Editing a nanobody against an archaeal nucleoside-diphosphate kinase

The target was an archaeal nucleoside-diphosphate kinase, an enzyme that transfers phosphate between nucleotides. The site covered one face of a helix, the neighbouring strands and a few loop residues, and mixed hydrophobic side chains with charged ones. The binder was a nanobody of 118 residues. Nothing was measured at the bench: all structures and all effects on binding were predicted by a model.

Target sequence: MEFTFVYIKPDAVSRKVAHDVLQDLLDNGIEILRIKVKKMSLEEAEKLYEMHKGKDFYEALLKYVTSDKVVLMKAYGKNIVKRVREVIGATDPSKAKEGTIRRKYGIGLKDGIIYNAIHAADSIENAEREAKIFFEY

Starting nanobody: QVQLQESGGGLVQPGGSLRLSCIASGRMEKVTLEGWFRQVPGKERTFVSGIWINSHSNYYVNSVKGRFTISRDRAKNTVYLQMNSLKPEDTAVYYCAAYPGEDLDMYWGQGTQVTVSS

The two are predicted to dock like this:
């Protein structure tokens, strides 16, 4: 059994669809161990996106992810990293399969930022690293 | 500081009903989410149902949808979980939980046992 890190992004929260996104995860059988609802601090955003430091879009990304409350979660289960990524769909909402969260609630790319409603860790290693930023063990 | 006190657990036959209550006290103005988690021995404590304090949004895991109803009495700072059509699979310790916001961890009650058995 493993866990993954998931968070509902500010664009979904500000459009008042965070409820629908969360319920869609639950309807797909995703089990949740922890939930936090908060505005991400600058320090947390810098840690989360440290691999993008120095890129042209970095400052805009930090401004975006700290712009409103987010819903942070640890999800749990067998193959949960892969399962959640299948539920949420491709990063680009226009390429996400029908029925996935990003297809339903994602907007698209604007000014170098992808507004795709939700983030999920892409590996077990990243799930552990990302979760440690927001959750104590 | 938020303190949570559960009540309403017990032994019930399959198909029966129970209503869990969770009375919250303390600094509630920053609490953004209240809800219920449950734990079967040897497994993780997992989310069952929740309510956002500042909205009308309720959440349910698929296995309880249509059978459980969460509600909140703001005057009493009490969250209820009405559990209908109970199944043996619902047997667990139920924990009330609240997220007070900011960088604080979730607050938990002490848990109340629900046992569904003939």
């Amino acid at each position: 059994m493993e866990f993954t890190f998931v968070y509902i992004k500010p664009d979904a929260v500000s459009r008042k669809v965070a409820h629908d996104v969360l319920q869609d995860l639950l309807d797909n059988g995703i089990e949740i161990l922890r939930i936090k609802v908060k505005k991400m601090s600058l320090e947390e955003a810098e840690k989360l996106y440290e691999m993008h430091k120095g890129k042209d879009f970095y400052e805009a990304l930090l401004k975006y992810v700290t712009s409103d409350k987010v819903v942070l979660m640890k999800a749990y289960g067998k193959n949960i990293v892969k399962r959640v990524r299948e539920v949420i769909g491709a990063t680009d909402p226009s390429k996400a399969k029908e029925g996935t969260i990003r297809r339903k609630y994602g907007i698209g790319l604007k000014d170098g930022i992808i507004y795709n409603a939700i983030h999920a860790a892409d590996s077990i290693e990243n799930a552990e690293r990302e979760a440690k930023i927001f959750f104590e063990y | 500081q938020v303190q949570l006190q559960e009540s309403g657990g017990g032994l019930v036959q399959p198909g029966g009903s129970l209503r869990l209550s969770c009375i919250a006290s303390g600094r509630m103005e920053k609490v953004t989410l209240e809800g219920w988690f449950r734990q079967v021995p040897g497994k993780e404590r997992t989310f069952v149902s929740g309510i956002w304090i500042n909205s009308h949004s309720n959440y349910y895991v698929n296995s309880v949808k249509g059978r459980f109803t969460i509600s909140r009495d703001r005057a009493k700072n009490t969250v209820y979980l009405q559990m209908n059509s109970l199944k043996p699979e619902d047997t667990a310790v139920y924990y009330c939980a609240a997220y007070p916001g900011e960088d604080l961890d979730m607050y938990w009650g002490q848990g109340t046992q629900v046992t569904v058995s003939s």

Residues are numbered sequentially along each chain, not by an antibody scheme. In the starting model, the binder's CDR1 and CDR3 lay against the target strand running from L33 to K38, while CDR2 reached the helix around target H19. The binder's framework also touched the target, between L22 and I35 and at Y76. All edits were made in the binder, each variant being built on and compared with the baseline, the best design up to that point.

In the presence of T32→L/L33→S, predicted binding to the target appeared diminished. Both positions are in CDR1, where T32 had rested against target V37 and binder L33 against target I35. The variant could not be placed on the target with confidence, so there were no new contacts to read. A small, polar serine would be a poor partner for isoleucine, but this pair alone could not show which edit mattered. The baseline was unchanged.

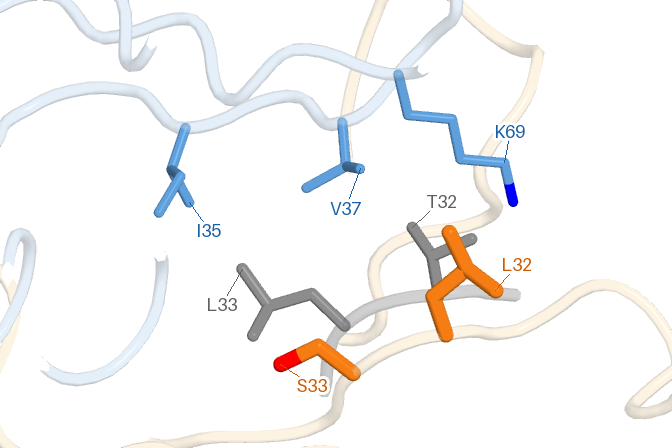
T32→L/L33→S near target I35, V37 and K69, with old side chains in gray, new ones in orange and target residues in blue. Here and below, any dashes link polar atoms that lie close in one sampled model; only those that persist from model to model count as bonds in the text.

For the S55→L/M106→E variant, the predicted strength of binding grew. Position 55 in CDR2 had no lasting contact as either residue. In CDR3, M106 had packed against target R34, and the glutamate formed a salt bridge with it. Binder Y99 also shifted from target K36 and V37 to I35, and binder F37 lost its contact with target L33. Giving the arginine an opposite charge was the likeliest source of the gain, although the edits were not tested apart. Both were carried into the new baseline.

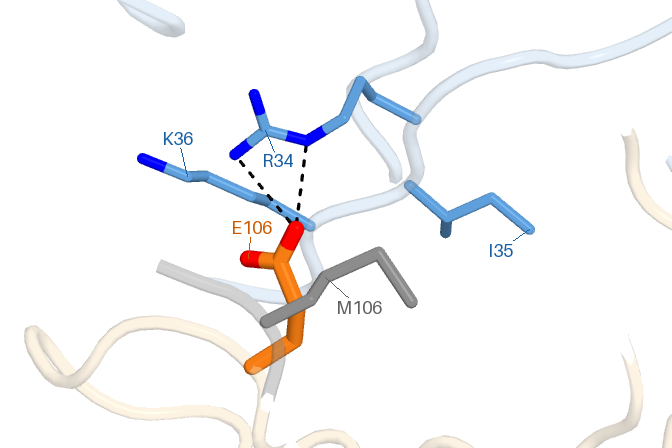
M106→E beside target R34, I35 and K36.

Computed for Y99→E/D105→F: weaker binding to the target. At position 99 in CDR3, glutamate kept the tyrosine's contact with target I35 and added K36. Further along the loop, D105 had formed a salt bridge with target K36 in the baseline, whereas phenylalanine found no steady partner. The lost charge pair may have outweighed anything E99 offered. Neither edit was kept.

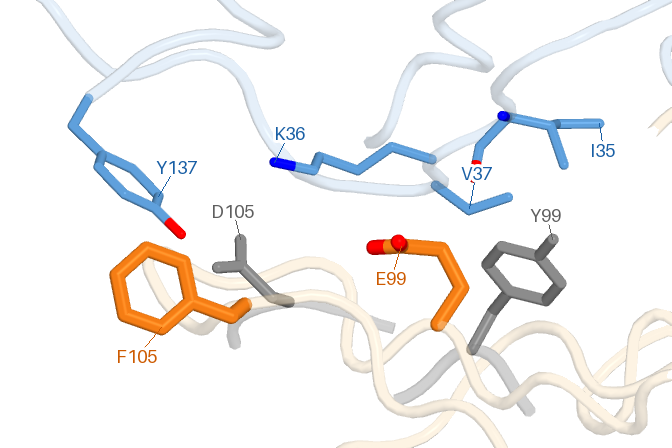
Y99→E/D105→F with target I35, K36, V37 and Y137.

With G101→T/E102→H present, modelled binding appeared essentially unaffected. Both original CDR3 residues had only grazed target V37 and K38. The threonine brushed target K69, and the histidine made no consistent contact. Little seemed to have been given up or gained at this edge of the interface, and the baseline stood.

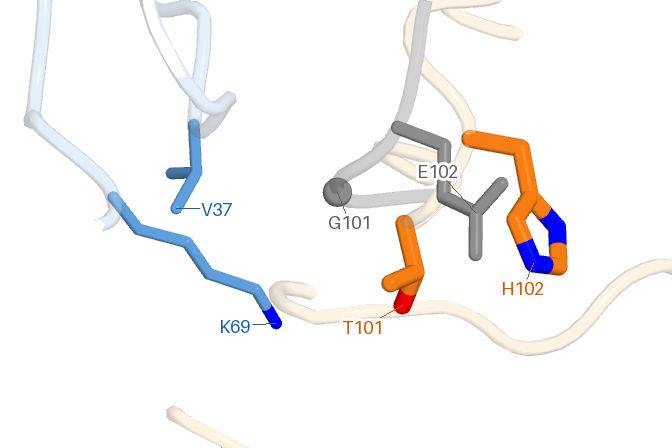
G101→T/E102→H near target V37 and K69.

For the L55→F/S57→T variant, the predicted strength of binding stayed about level. In CDR2, phenylalanine reached target K16 where leucine had no stable contact, and threonine lay against target H19 as serine had. Binder F37 and W52 also picked up packing on target L33 and A18, respectively. The extra contacts brought no clear benefit, and the edits were not carried forward.

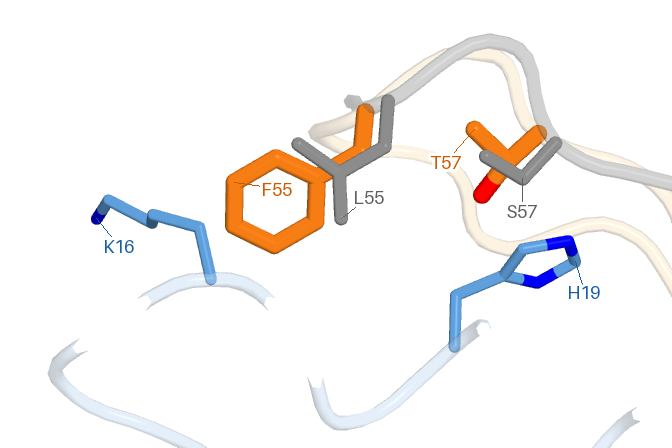
L55→F/S57→T with target K16 and H19.

Computed for T32→Y/G101→A: largely unaltered binding to the target. In this baseline, binder T32 only skimmed target V37 and K69, and the larger tyrosine packed against V37. Alanine at 101 lost the glycine's faint contacts, while neighbouring E102 gained a salt bridge with target K69. Neither the fuller packing nor the new charge pair gave a net advantage, so the baseline remained.

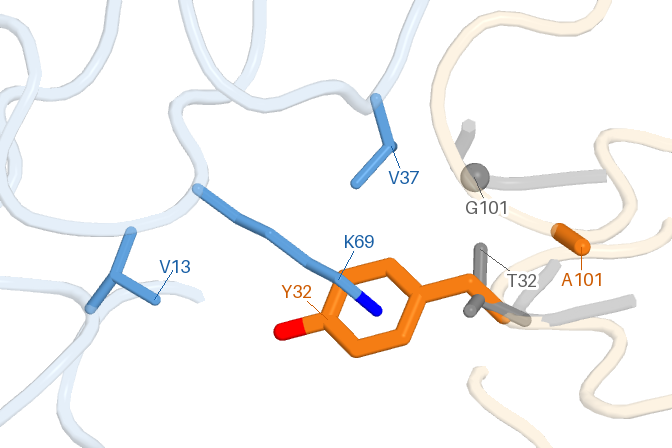
T32→Y/G101→A with target V13, V37 and K69.

In the presence of T32→I/E106→R, predicted binding appeared greatly diminished. The model no longer settled on a reliable arrangement of the complex. Binder T32 had been making only light contact, but E106 had been paired with target R34, and arginine would bring a positive charge up to that residue and the nearby K36. Repulsion was a reasonable explanation, though a contribution from the isoleucine could not be excluded. Both edits were dropped.

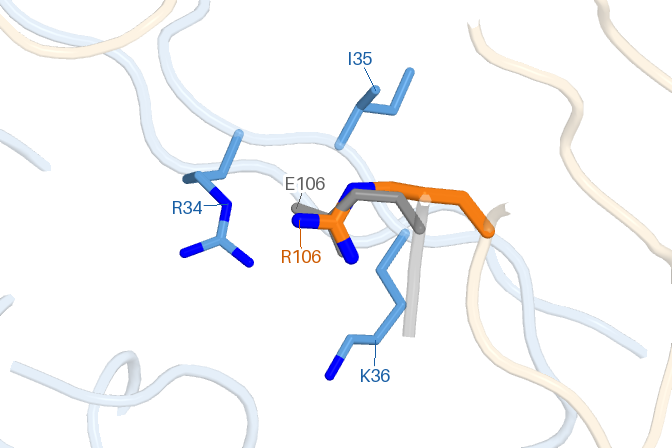
E106→R beside target R34, I35 and K36.

For the K30→G variant, the computed strength of binding persisted at about the baseline level. This CDR1 lysine had no regular partner on the target, and glycine made only glancing contact with target K69. The side chain apparently added little to the interface, and its removal was not adopted.

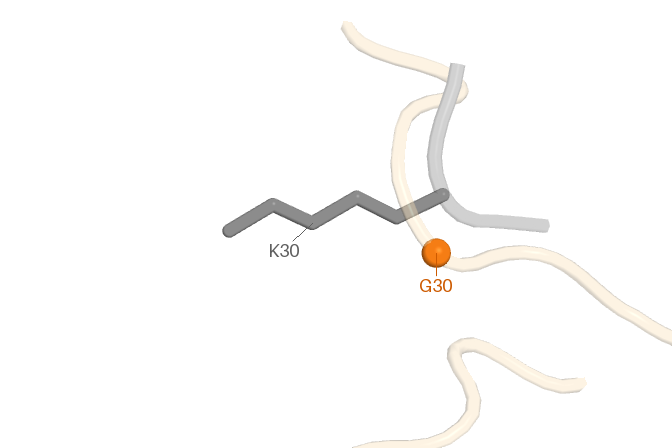
K30→G, with no target residue close enough to be drawn.

Computed for S57→R: much the same binding to the target. Arginine in CDR2 packed against target H19, as serine had, and binder E106 gained packing on target K36. The long, positive side chain was accommodated but formed no salt bridge, which may explain why it offered no advantage. Serine stayed.

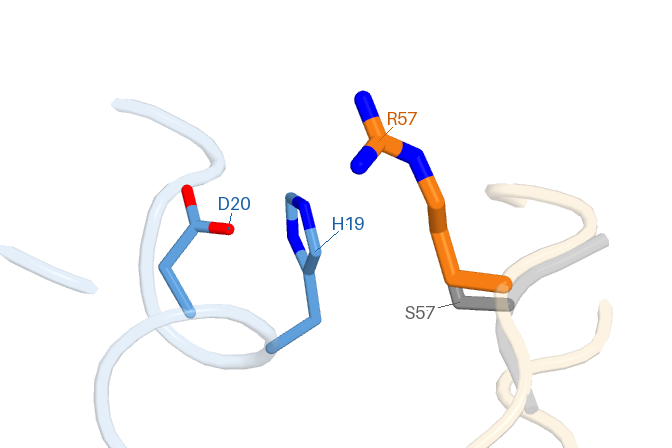
S57→R with target H19 and D20.

With D105→W in place, modelled binding appeared diminished. The aspartate's salt bridge with target K36 disappeared, and tryptophan made no sustained contact in return. As a lone edit, this tied the loss to position 105. It suggested that the lysine was better served by a small acid than by a large ring, in agreement with the earlier phenylalanine variant. The baseline kept D105.

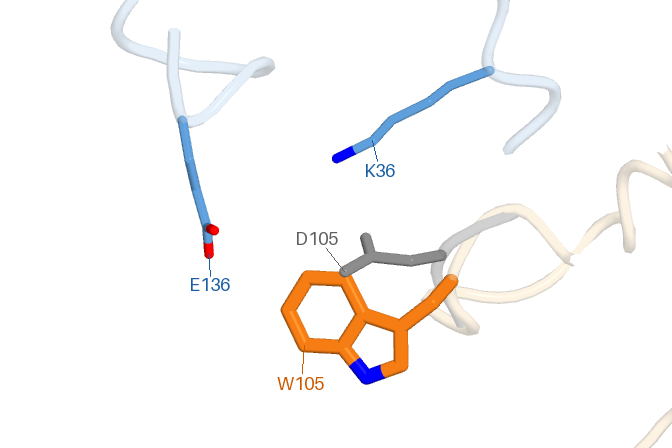
D105→W with target K36 and E136.

For the S57→N variant, the predicted strength of binding held roughly steady. Asparagine took over the serine's contact with target H19. Serine, threonine, arginine and asparagine had now all packed there with similar outcomes, so the contact seemed to depend little on which polar side chain made it. The edit was not kept.

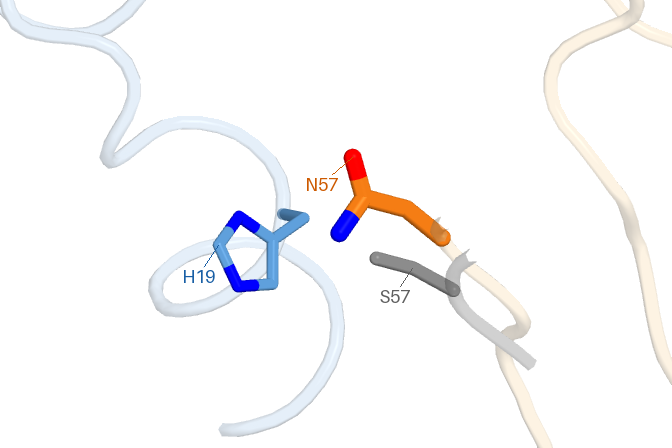
S57→N beside target H19.

Computed for L55→S/D105→V: weaker binding to the target. Position 55 stayed out of steady contact on returning to serine. Valine at 105 gave up the salt bridge with target K36 and found nothing to replace it, and new packing by binder T32 on target K69 and binder E106 on K36 did not make up the difference. The reversion at 55 could have contributed, but valine is small, so the feature shared with phenylalanine and tryptophan was the missing charge rather than bulk. The baseline was retained.

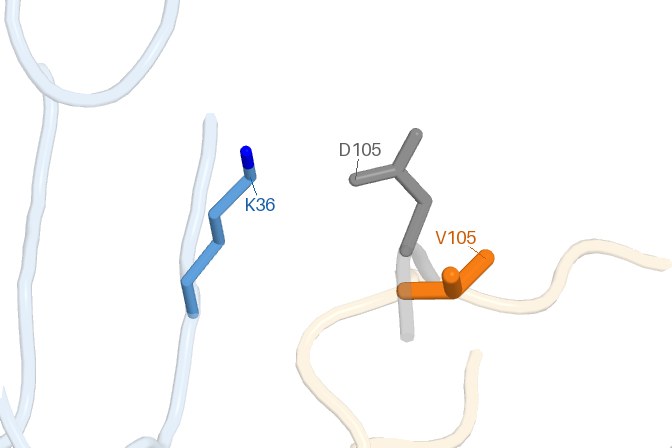
D105→V beside target K36.

In the presence of Y99→N, predicted binding appeared enhanced. The CDR3 tyrosine had simply packed against target I35. Asparagine hydrogen-bonded to the backbone of target I35 and V37 and packed against K36. Nearby, binder D105 gained a salt bridge with target R34, and E106 added packing on the same arginine. An amide can both donate and accept hydrogen bonds, which suits the exposed backbone of a strand, and the smaller residue may also have let the loop settle closer. This single edit went into the new baseline.

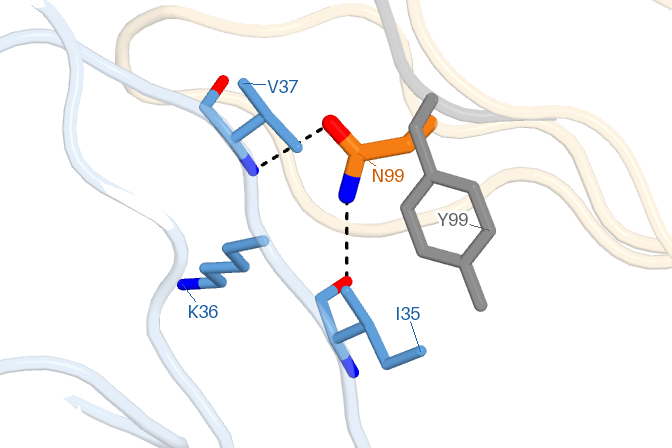
Y99→N along target I35, K36 and V37.

For the N58→D/N99→Y variant, the computed strength of binding shrank. Position 58 in CDR2 only brushed target Q23 as either residue. Tyrosine at 99 went back to packing on target I35, without the backbone hydrogen bonds or the K36 contact. This mirrored the preceding result and pointed to position 99 as the probable cause. The baseline kept both asparagines.

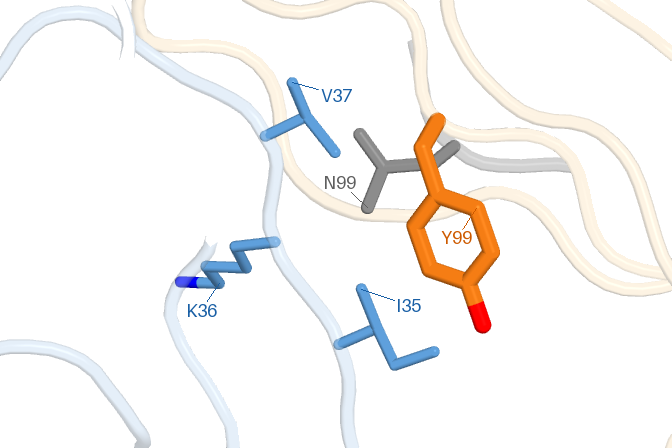
N99→Y along target I35, K36 and V37.

Computed for N58→Q/D103→E: about the same binding to the target. Glutamine at 58 remained in marginal contact with target Q23. In CDR3, D103 had formed a salt bridge with target K38 while sitting close to the like-charged target E44, and the longer glutamate merely grazed K38. Relief of that repulsion may have offset the lost bridge, or the bridge may have been worth little. Neither edit was adopted.

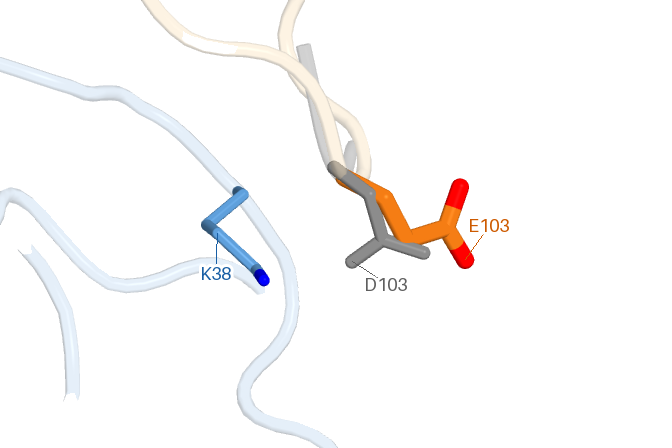
D103→E beside target K38.

With N99→Q/L104→D present, modelled binding appeared enhanced. Glutamine kept the packing on target K36 and the hydrogen bond to the V37 backbone, but not the bond to I35. Position 104 in CDR3 only skimmed target K36 before and after. Binder N62 lost its contacts with target D27, and binder D103 lost its salt bridge with target K38. The contacts therefore did not explain the gain. Extra negative charge near the basic strand might have helped, but neither edit was isolated. Both entered the new baseline.

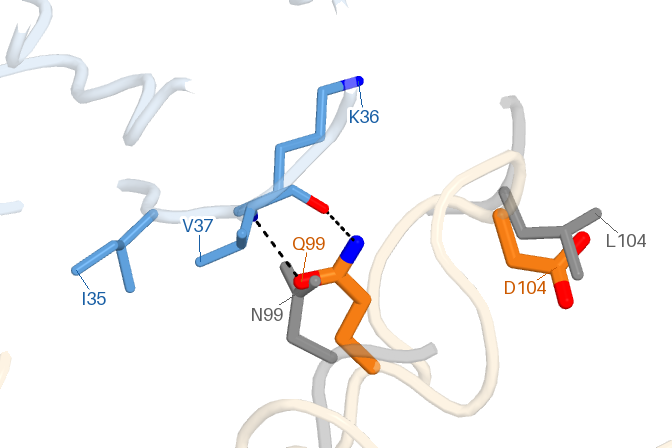
N99→Q/L104→D with target I35, K36 and V37.

For the E34→I/G101→E variant, the predicted strength of binding persisted with little change. Binder position 34 in CDR1 had no steady target contact as glutamate or isoleucine. At 101, glutamate formed a salt bridge with target K69 where glycine had no firm contact. Once again, a new pairing with this loop lysine came without a net gain, and the baseline stood.

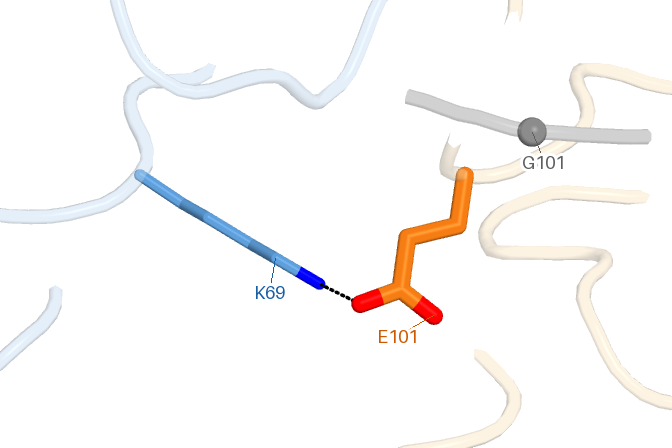
G101→E beside target K69.

Computed for T32→L: essentially unaltered binding to the target. Leucine packed against target V37, as threonine did in this baseline, and was not kept. Its tolerance here suggested that L33→S had been the damaging half of the first variant, although the baseline had changed in between.

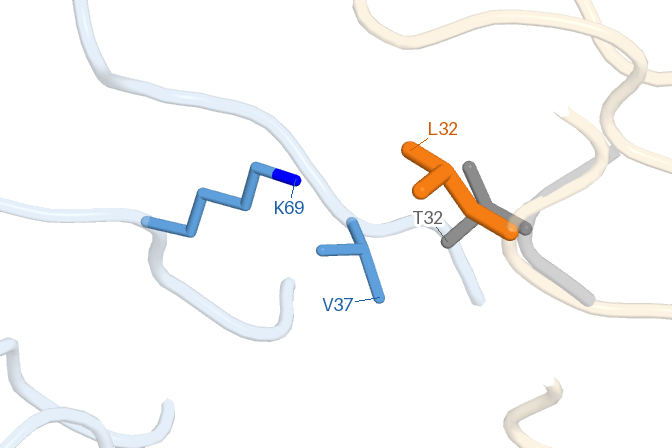
T32→L with target V37 and K69.

The best design overall was thus the baseline set by the N99→Q/L104→D variant. Relative to the start it carried S55→L/Y99→Q/L104→D/M106→E, and it was predicted to bind far better, with a confidently modelled interface.

Final nanobody: QVQLQESGGGLVQPGGSLRLSCIASGRMEKVTLEGWFRQVPGKERTFVSGIWINLHSNYYVNSVKGRFTISRDRAKNTVYLQMNSLKPEDTAVYYCAAQPGEDDDEYWGQGTQVTVSS

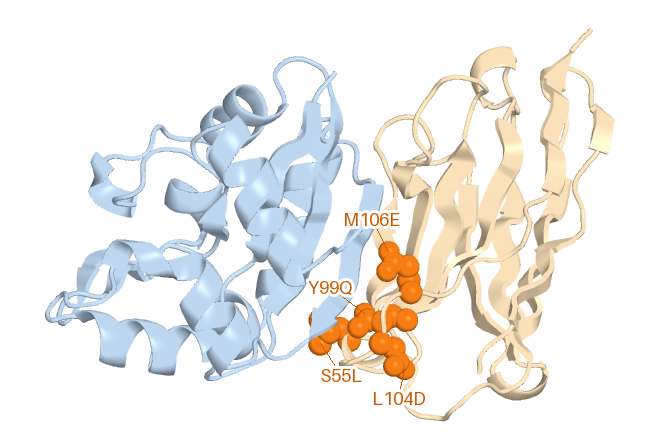
The final complex, with the target in pale blue, the binder in pale orange and the side chains that differ from the start as orange spheres.

The predictions favored a binder that met the target's R34–V37 strand with both charge and hydrogen bonding. That meant acids at binder positions 105 and 106, facing target K36 and R34, and an amide at 99, asparagine or glutamine, to reach the strand's backbone. A hydrophobic residue at binder 33, lying over target I35 to V37, also seemed to be preferred, on less direct evidence.

The rest of the modelled interface was never edited, so its requirements remained untested. Binder F47 packed on target L26 and I32, with a backbone hydrogen bond to I32. Binder W52 covered target A18, V37 and V71, Y59 lay against target H19 and L22, and binder E44 against target L33 and Y76. The backbone of binder Y60 bonded to target Q23, and binder K65 paired with target D27.

Binder positions 30, 57 and 101 tolerated the changes tried, as did 32 with leucine or tyrosine, and added salt bridges to target K69 brought no clear predicted benefit. The predictions argued against hydrophobic replacements for D105 and against tyrosine at 99 and, from paired edits only, against arginine at 106 and serine at 33.